Engineering an antibody Fv against a DUF2508 family protein

The starting design is an antibody Fv that sits against a largely helical DUF2508 family protein from Syntrophomonadaceae. All structures and binding outcomes here come from computation, not experiment.

Target sequence: MRIQKRIPRPAKNAMRARLEQVLQQYQQIDRLISQFQQETEPDEYRHFWEEVQRRNSELIQHISRYMVIACNR

Starting design: VH: QVQLVQSGAEVKKPGSSVKVSCKASGGTLTLYVVSWVRQAPGQGLEWMGGILVLISMTNYAQKFQGRVTITADESTSTAYMELSSLRSEDTAVYYCARGSLVGNIHALDVWGKGTTVTVSS VL: QSVLTQPPSVSAAPGQKVTISCSGSSSNIDDYDVSWYQQLPGTAPKLLIYDDDERASGIPDRFSGSKSGTSATLGITGLQTGDEADYYCGTGDESIDLPVVFGGGTKLTVL

Predicted structure:
């Protein structure tokens, strides 16, 4: 059995605040990509924006799960 | 000032399902975990499950696994809880409550007023 | 069966103080911040204390919280008849993601 050290509340709060700032930026990027998809006429370019959005969504999910798991113990 | 507005009381027969809604008024649920907590008459609070709305991440208490489904619609700031195969023991007040992803998700800072579900034959 | 253990009831006279205990384990109270909720008769629960000892907005300073190891305590001083309610502790638990585990509740009677 491994004993895990608890992270002090001030450190958890600081990390949570940093992750929130980063998460907000990725959400803004998500909105921008959605706008560009609607404005982009050639299918080839629109497919590129779809790919970027998928990758950005994966980052949003990763950060959110990390906040739940790591910043509440 | 955010309020969680729940759907109205329901009377159900054993074996049926109920779906309760929880809509945020004056704010969004995007950066929140919405929990569903029930309270049978004269009993304590019982956590059923929750959903992190931003990514639709759910977990359920073992007791309700297989009978409860929790969903959310981010665009309407509404969470839902559906409980199937109802029994008389499911007669209770069902609350929704939220915890902040960017704060302590286990601290339920806003509660709905509750939805009474009565299961009788 | 409650994961967290609270006394079923406590009582004291107006103006006095009471404490309400909440006993858990290394999987919950020891590792997660504790919250306390007040449920007045016929109403939804209301957050009183979060992060072990921080008062929620609008909660008077006669309500306090503390934690030591696997046990948490809600303190109420200057008891008023309006404090008659059920009180619940709640916290996280390492068993699954997102859970809120509650104590069984404590009925406070002001005599």
């Amino acid at each position: 059995m491994r004993i895990q050290k608890r992270i002090p509340r001030p450190a958890k709060n600081a990390m949570r605040a940093r992750l929130e700032q980063v998460l907000q930026q990725y959400q803004q990027i998500d909105r921008l990509i959605s706008q560009f998809q609607q404005e982009t006429e050639p299918d080839e370019y629109r497919h590129f924006w779809e790919e970027v959005q998928r990758r950005n969504s994966e980052l949003i999910q990763h950060i959110s799960r990390y906040m739940v798991i790591a910043c509440n113990r | 000032q955010v309020q969680l507005v729940q759907s109205g009381a329901e009377v159900k027969k054993p074996g049926s399902s109920v779906k309760v809604s929880c809509k945020a008024s004056g704010g969004t649920l995007t950066l929140y975990v919405v929990s569903w907590v029930r309270q049978a008459p004269g009993q304590g609070l019982e956590w059923m499950g929750g959903i992190l709305v931003l990514i639709s991440m759910t977990n359920y208490a073992q007791k309700f696994q297989g009978r409860v489904t929790i969903t959310a619609d981010e665009s309407t700031s509404t969470a839902y809880m559906e409980l199937s195969s109802l029994r008389s023991e499911d007669t209770a007040v069902y609350y929704c409550a939220r915890g902040s992803l960017v704060g302590n998700i286990h601290a339920l800072d806003v509660w709905g007023k509750g939805t009474t579900v009565t299961v009788s034959s | 069966q409650s994961v967290l253990t609270q006394p079923p009831s406590v009582s004291a006279a107006p103006g006095q103080k009471v404490t309400i205990s909440c006993s858990g384990s290394s999987s919950n109270i020891d590792d997660y911040d504790v919250s306390w909720y007040q449920q007045l008769p016929g109403t939804a629960p209301k957050l009183l204390i979060y992060d072990d000892d921080e008062r929620a907005s609008g909660i008077p300073d006669r309500f306090s919280g503390s934690k030591s190891g696997t046990s948490a305590t809600l303190g109420i001083t200057g008891l008023q008849t309006g404090d008659e309610a059920d009180y619940y502790c709640g916290t996280g638990d390492e068993s699954i993601d997102l859970p809120v585990v509650f104590g069984g509740g404590t009925k406070l009677t002001v005599l």

Numbering runs sequentially along each chain. Antibody residues are marked VH or VL, and unmarked residues belong to the target.

In CDR-H2, VH Leu54 and VH Ile55 cover Leu23, Ile60, Gln61 and Ser64. CDR-H3 reaches Arg16, Glu20, Met67, Val68 and Asn72. Aspartates in CDR-L1 and CDR-L2 pair with Arg6 and Arg9, while VL Tyr32 rests against Asn72 and Arg73. This design is the first incumbent, the best so far, on which each mutant is built until another displaces it.

1. VL Asp51Gly + VL Asp97Val. VL Asp51 lies against Arg9 and makes a backbone hydrogen bond with it, while VL Asp97 grazes Ile69. The mutant is predicted to bind worse. The glycine keeps only the hydrogen bond, and the valine brushes Val68 and Ile69. Removing an acid beside an arginine is a plausible cost, though the swaps are not separated.

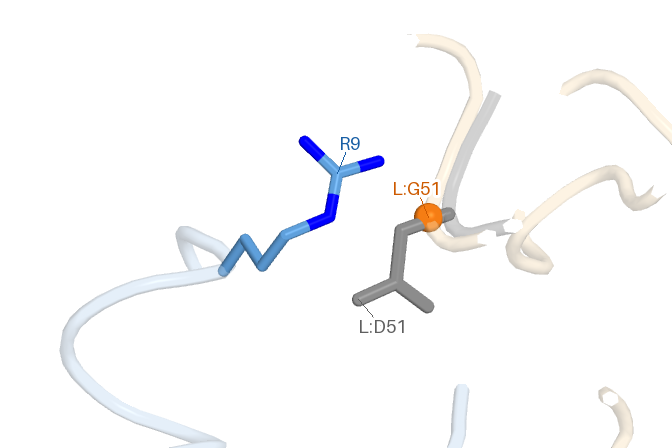
VL Asp51Gly beside Arg9, with the old side chain gray, the new one orange and target residues blue. Here and below, any dashes link polar atoms that lie close in one sampled model; the discussion ignores those that don't recur across predictions.

2. VH Ile105Val + VL Asp30Gln + VL Asp33Tyr. The isoleucine contacts Val68 and Asn72, and the aspartates form salt bridges with Arg6 and Arg9, respectively. Predicted binding is far worse. The model finds no reliable placement for the Fv, so new contacts cannot be read. Neutralizing acids that face a basic segment may be responsible.

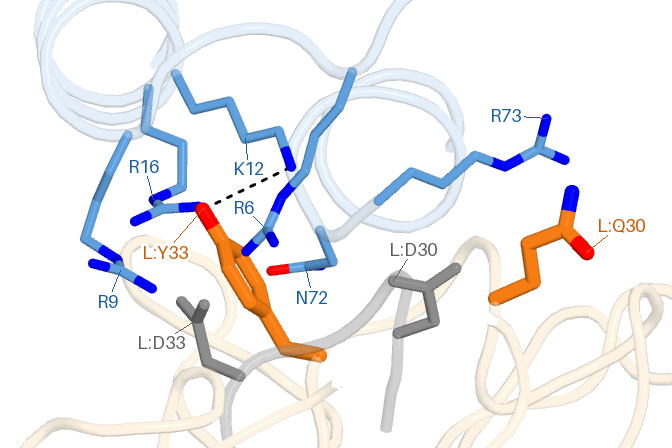
VL Asp33Tyr and VL Asp30Gln with Arg6, Arg9, Lys12, Arg16, Asn72 and Arg73.

3. VL Asp97Pro. The original CDR-L3 aspartate only skims Ile69. Predicted binding is essentially unchanged, and the incumbent stays. Proline makes similarly faint contact with Val68, suggesting that this acid contributes little.

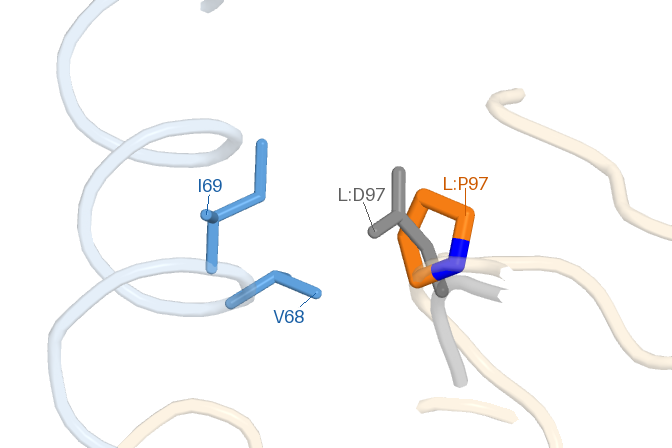
VL Asp97Pro near Val68 and Ile69.

4. VH Thr58Pro + VL Asp31Ile + VL Ala56Pro. Of the old residues, only VL Asp31 meets the target, lightly touching Arg6, Asn72 and Arg73. The mutant is predicted to bind about as well as the incumbent and is set aside. The isoleucine leans on Arg73 and forms a backbone hydrogen bond with Arg6, while neither proline engages the target. Evidently, added contacts need not improve a prediction.

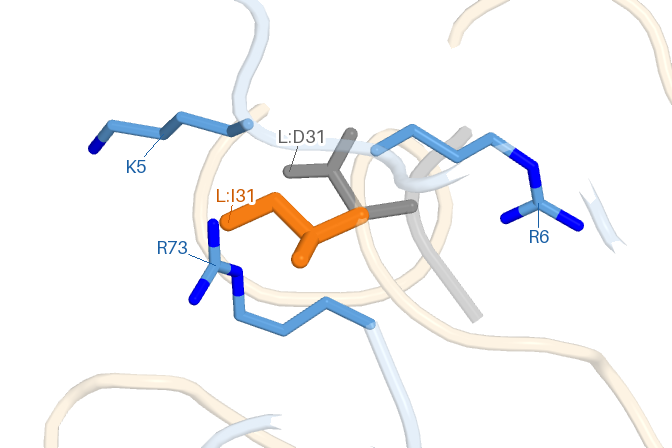
VL Asp31Ile among Lys5, Arg6 and Arg73.

5. VH Leu31Val + VH Gly103Ser. The leucine brushes Leu23 and Gln27, and the glycine has a backbone hydrogen bond with Arg16. The prediction hardly moves, so neither swap is kept. Valine still grazes Gln27, and serine preserves the bond, as is reasonable for an interaction through the main chain.

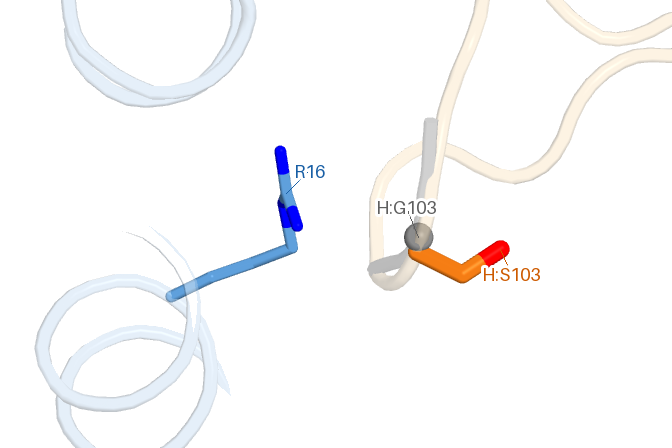
VH Gly103Ser next to Arg16.

6. VH Val102Ala + VL Pro99Gln. The valine rests against Glu20, whereas the proline has no lasting contact with the target. This mutant is predicted to bind better and becomes the incumbent. Alanine keeps the Glu20 contact and adds a backbone hydrogen bond with Arg16, while the glutamine remains outside the interface. New salt bridges join VL Asp33 to Arg6 and VL Asp51 to Arg9. The loops may settle more favorably, but neither swap can be credited alone.

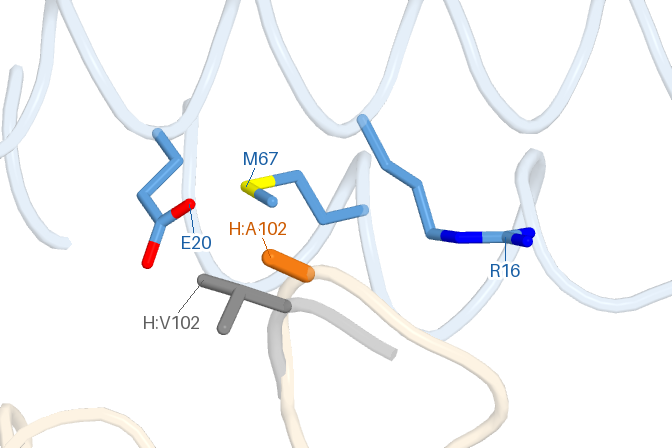
VH Val102Ala with Arg16, Glu20 and Met67.

7. VL Asp33Glu + VL Asp51Arg + VL Leu98Ile. VL Asp33 pairs with Arg6, Arg9 and Lys12, VL Asp51 pairs with Arg9, and the leucine contacts Val68. The combination is predicted to bind worse. Glutamate retains only the Lys12 bridge, the new arginine brings positive charge close to Arg16, and isoleucine scarcely reaches Val68. Both side-chain length and charge may matter along this basic stretch.

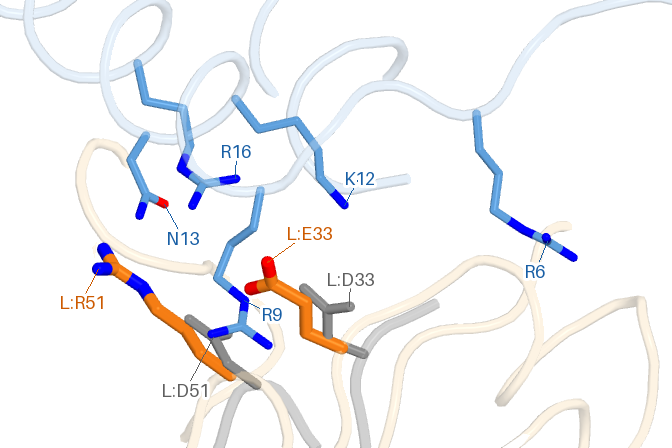
VL Asp33Glu and VL Asp51Arg facing Arg6, Arg9, Lys12, Asn13 and Arg16.

8. VH Ile55Leu + VH Leu101Phe + VL Asp31Ala. The isoleucine spans Ile60, Gln61, Ser64 and Arg65, the leucine meets Met67, and the aspartate grazes Arg6, Asn72 and Arg73. Binding is predicted to be worse. Phenylalanine spreads over Leu23, Ser64, Met67 and Val68, but VH Leu55 misses Ile60 and Arg65, and VL Leu98 loses Val68. The alanine stays marginal. The ring may gain its contacts at its neighbors' expense.

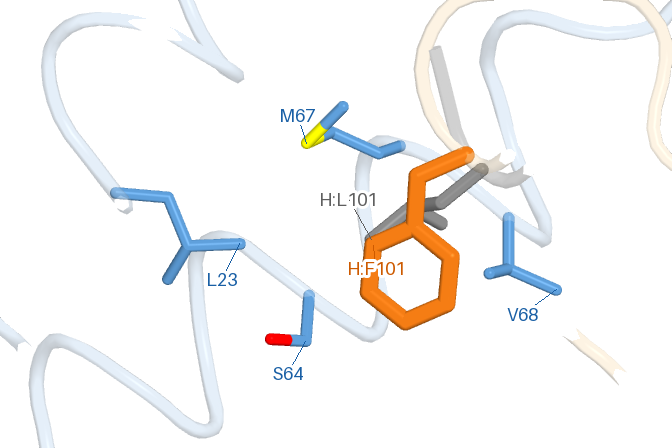
VH Leu101Phe among Leu23, Ser64, Met67 and Val68.

9. VH Ile105Leu + VL Asp33Gln. The isoleucine touches Val68 and Asn72, with a backbone hydrogen bond to the latter, and the aspartate bridges Arg6, Arg9 and Lys12. The mutant is predicted to bind worse than the incumbent. Leucine keeps the packing without the hydrogen bond. Glutamine merely lies against Arg9, and VL Asp51 also loses its bridge to that residue. Lost charge pairing is the likeliest explanation.

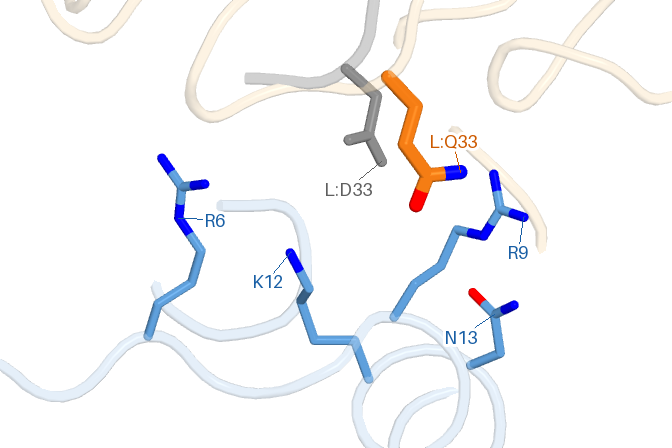
VL Asp33Gln near Arg6, Arg9, Lys12 and Asn13.

10. VH Leu54Ile. In the incumbent, this leucine sits against Leu23, Gln27 and Ile60. The swap is predicted to bind better and is carried forward. Isoleucine touches the same residues, so the local contacts do not explain the gain. Branching nearer the backbone may suit this largely hydrophobic patch. Farther away, VL Asp97 settles against Val68, and VL Asp31 takes over the backbone hydrogen bond with Arg6 from VL Asp30.

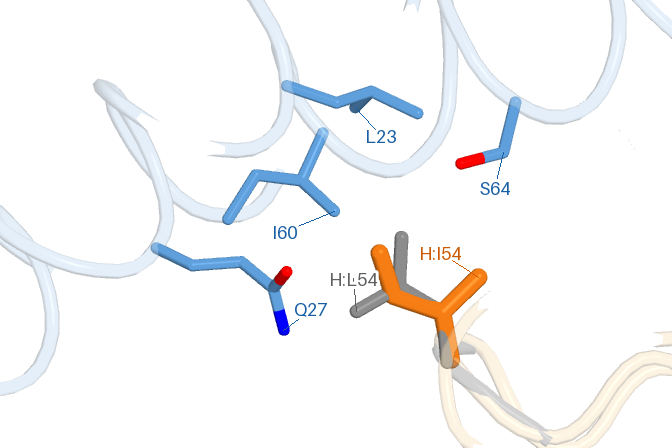
VH Leu54Ile with Leu23, Gln27, Ile60 and Ser64.

11. VH Ile54Phe + VL Tyr32Asn + VL Asp51Glu. The isoleucine covers Leu23, Gln27 and Ile60, the tyrosine lies against Asn72 and Arg73, and the aspartate pairs with Arg9. The mutant is predicted to bind far worse. No trustworthy arrangement of the complex emerges. Crowding by phenylalanine, loss of the tyrosine ring and a longer acid could each contribute.

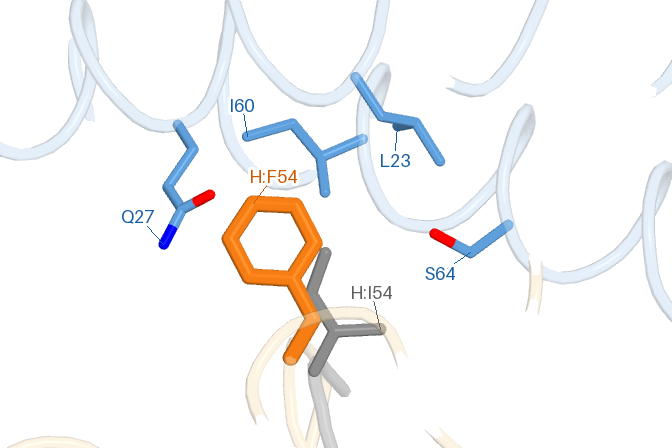
VH Ile54Phe with Leu23, Gln27, Ile60 and Ser64.

12. VH Ala102Thr + VL Asp31Ile. The alanine contacts Glu20, and the aspartate has its backbone hydrogen bond with Arg6. Predicted binding is about level, and the incumbent stands. Threonine hydrogen-bonds to Glu20 and reaches Met67, while the isoleucine meets Arg2 and Arg73. Losses elsewhere, including VH Leu31 against Glu20 and VH Ile105 against Val68, may offset these gains.

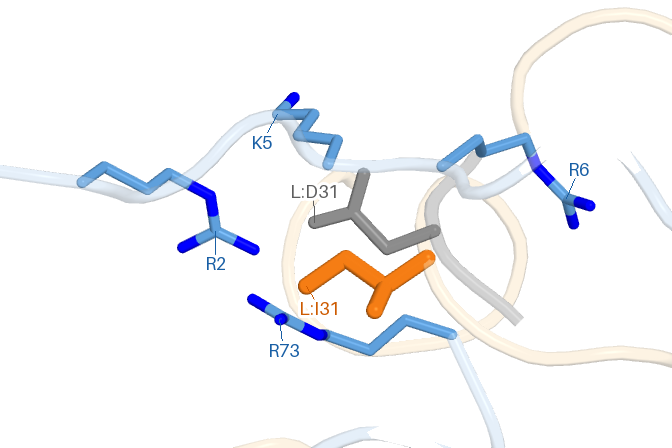
VL Asp31Ile among Arg2, Lys5, Arg6 and Arg73.

13. VH Ile54Val + VH His106Tyr + VL Asp52Asn. The isoleucine contacts Leu23, Gln27 and Ile60, the histidine touches Asn72, and the aspartate bridges Arg9. Together the swaps are predicted to bind worse. Tyrosine keeps Asn72, but valine reaches only Gln27. Asparagine just skims Arg9, and VL Asp33 loses its bridges to Arg6 and Arg9, although VL Asp53 picks up Arg9. Both reduced hydrophobic cover and disrupted charge pairing probably count.

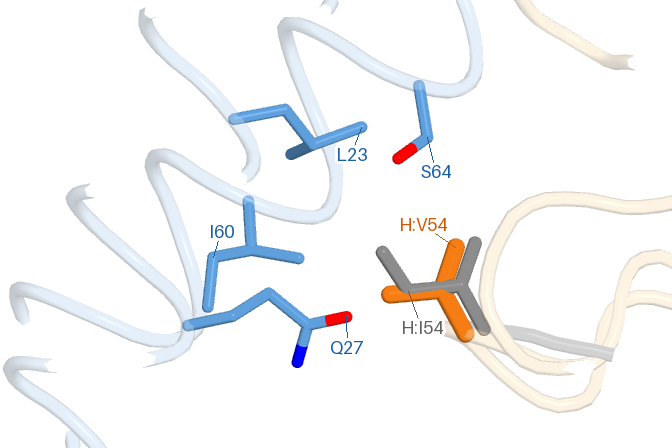
VH Ile54Val with Leu23, Gln27, Ile60 and Ser64.

14. VH Ile54Gly + VL Leu98Phe. The isoleucine occupies the patch of Leu23, Gln27 and Ile60, and the leucine rests against Val68. This pair is predicted to bind worse. Glycine leaves the patch uncovered, phenylalanine only grazes Val68, and VH Ile105 also loses Val68. Burying less hydrophobic surface is the probable cost.

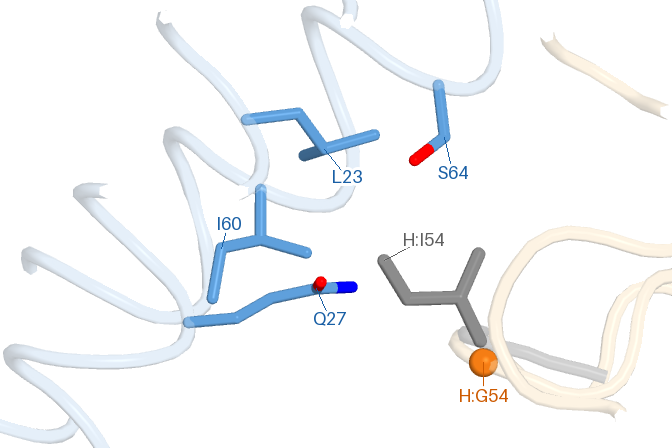
VH Ile54Gly with Leu23, Gln27, Ile60 and Ser64.

15. VH Ile105Pro + VL Asp31Ile + VL Asp97Pro. The isoleucine contacts Val68 and Asn72, with a backbone hydrogen bond to Asn72. VL Asp31 bonds with Arg6, and VL Asp97 touches Val68. The mutant is predicted to bind better and becomes the incumbent. VH Pro105 still lies against Asn72 without the hydrogen bond, which therefore appears dispensable. VL Ile31 meets Lys5, VL Pro97 meets Ile69, and VH Leu52 gains Val68. The prolines may stiffen their loops usefully. Both VL swaps appeared earlier in neutral mutants, but the background has changed, so the credit remains shared.

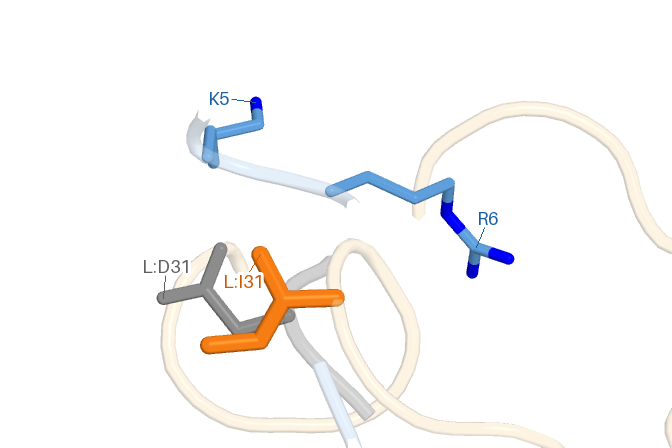
VL Asp31Ile beside Lys5 and Arg6.

Mutant 15 is the best design overall, carrying VH Leu54Ile + VH Val102Ala + VH Ile105Pro + VL Asp31Ile + VL Asp97Pro + VL Pro99Gln. It is predicted to bind far better than the starting design, although confidence in its modelled interface is only moderate.

Final design: VH: QVQLVQSGAEVKKPGSSVKVSCKASGGTLTLYVVSWVRQAPGQGLEWMGGILVIISMTNYAQKFQGRVTITADESTSTAYMELSSLRSEDTAVYYCARGSLAGNPHALDVWGKGTTVTVSS VL: QSVLTQPPSVSAAPGQKVTISCSGSSSNIDIYDVSWYQQLPGTAPKLLIYDDDERASGIPDRFSGSKSGTSATLGITGLQTGDEADYYCGTGDESIPLQVVFGGGTKLTVL

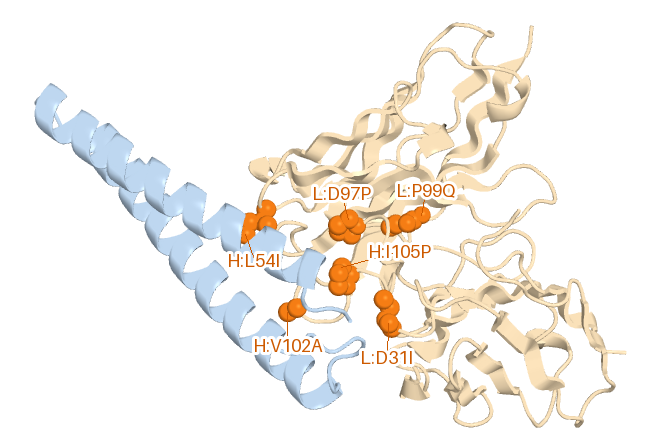
The whole final complex, with the target pale blue, the Fv pale orange and side chains that differ from the start as orange spheres.

The predictions favor acids facing the target's basic stretch from Lys5 to Lys12, supplied by aspartates at VL 30, 33, 51 and 52. Every mutant that replaces one of these fares worse, even with glutamate, though always alongside other swaps. The acids at VL 31 and 97 are expendable, and isoleucine and proline suit those positions.

Across the helices, the predictions favor medium-sized aliphatic side chains. The clearest case is isoleucine at VH 54 against Leu23, Gln27 and Ile60, supported by VH Ile55 along Ile60 to Arg65, VH Leu101 on Met67 and VL Leu98 on Val68. Alanine or threonine fits at VH 102 beside Glu20, the backbone bond between VH 103 and Arg16 persists, and VH Pro105 and VL Tyr32 cover Asn72. On this evidence, a design should avoid neutralizing the central aspartates, placing positive charge near Arg16, shrinking VH 54, or putting phenylalanine at VH 54, VH 101 or VL 98.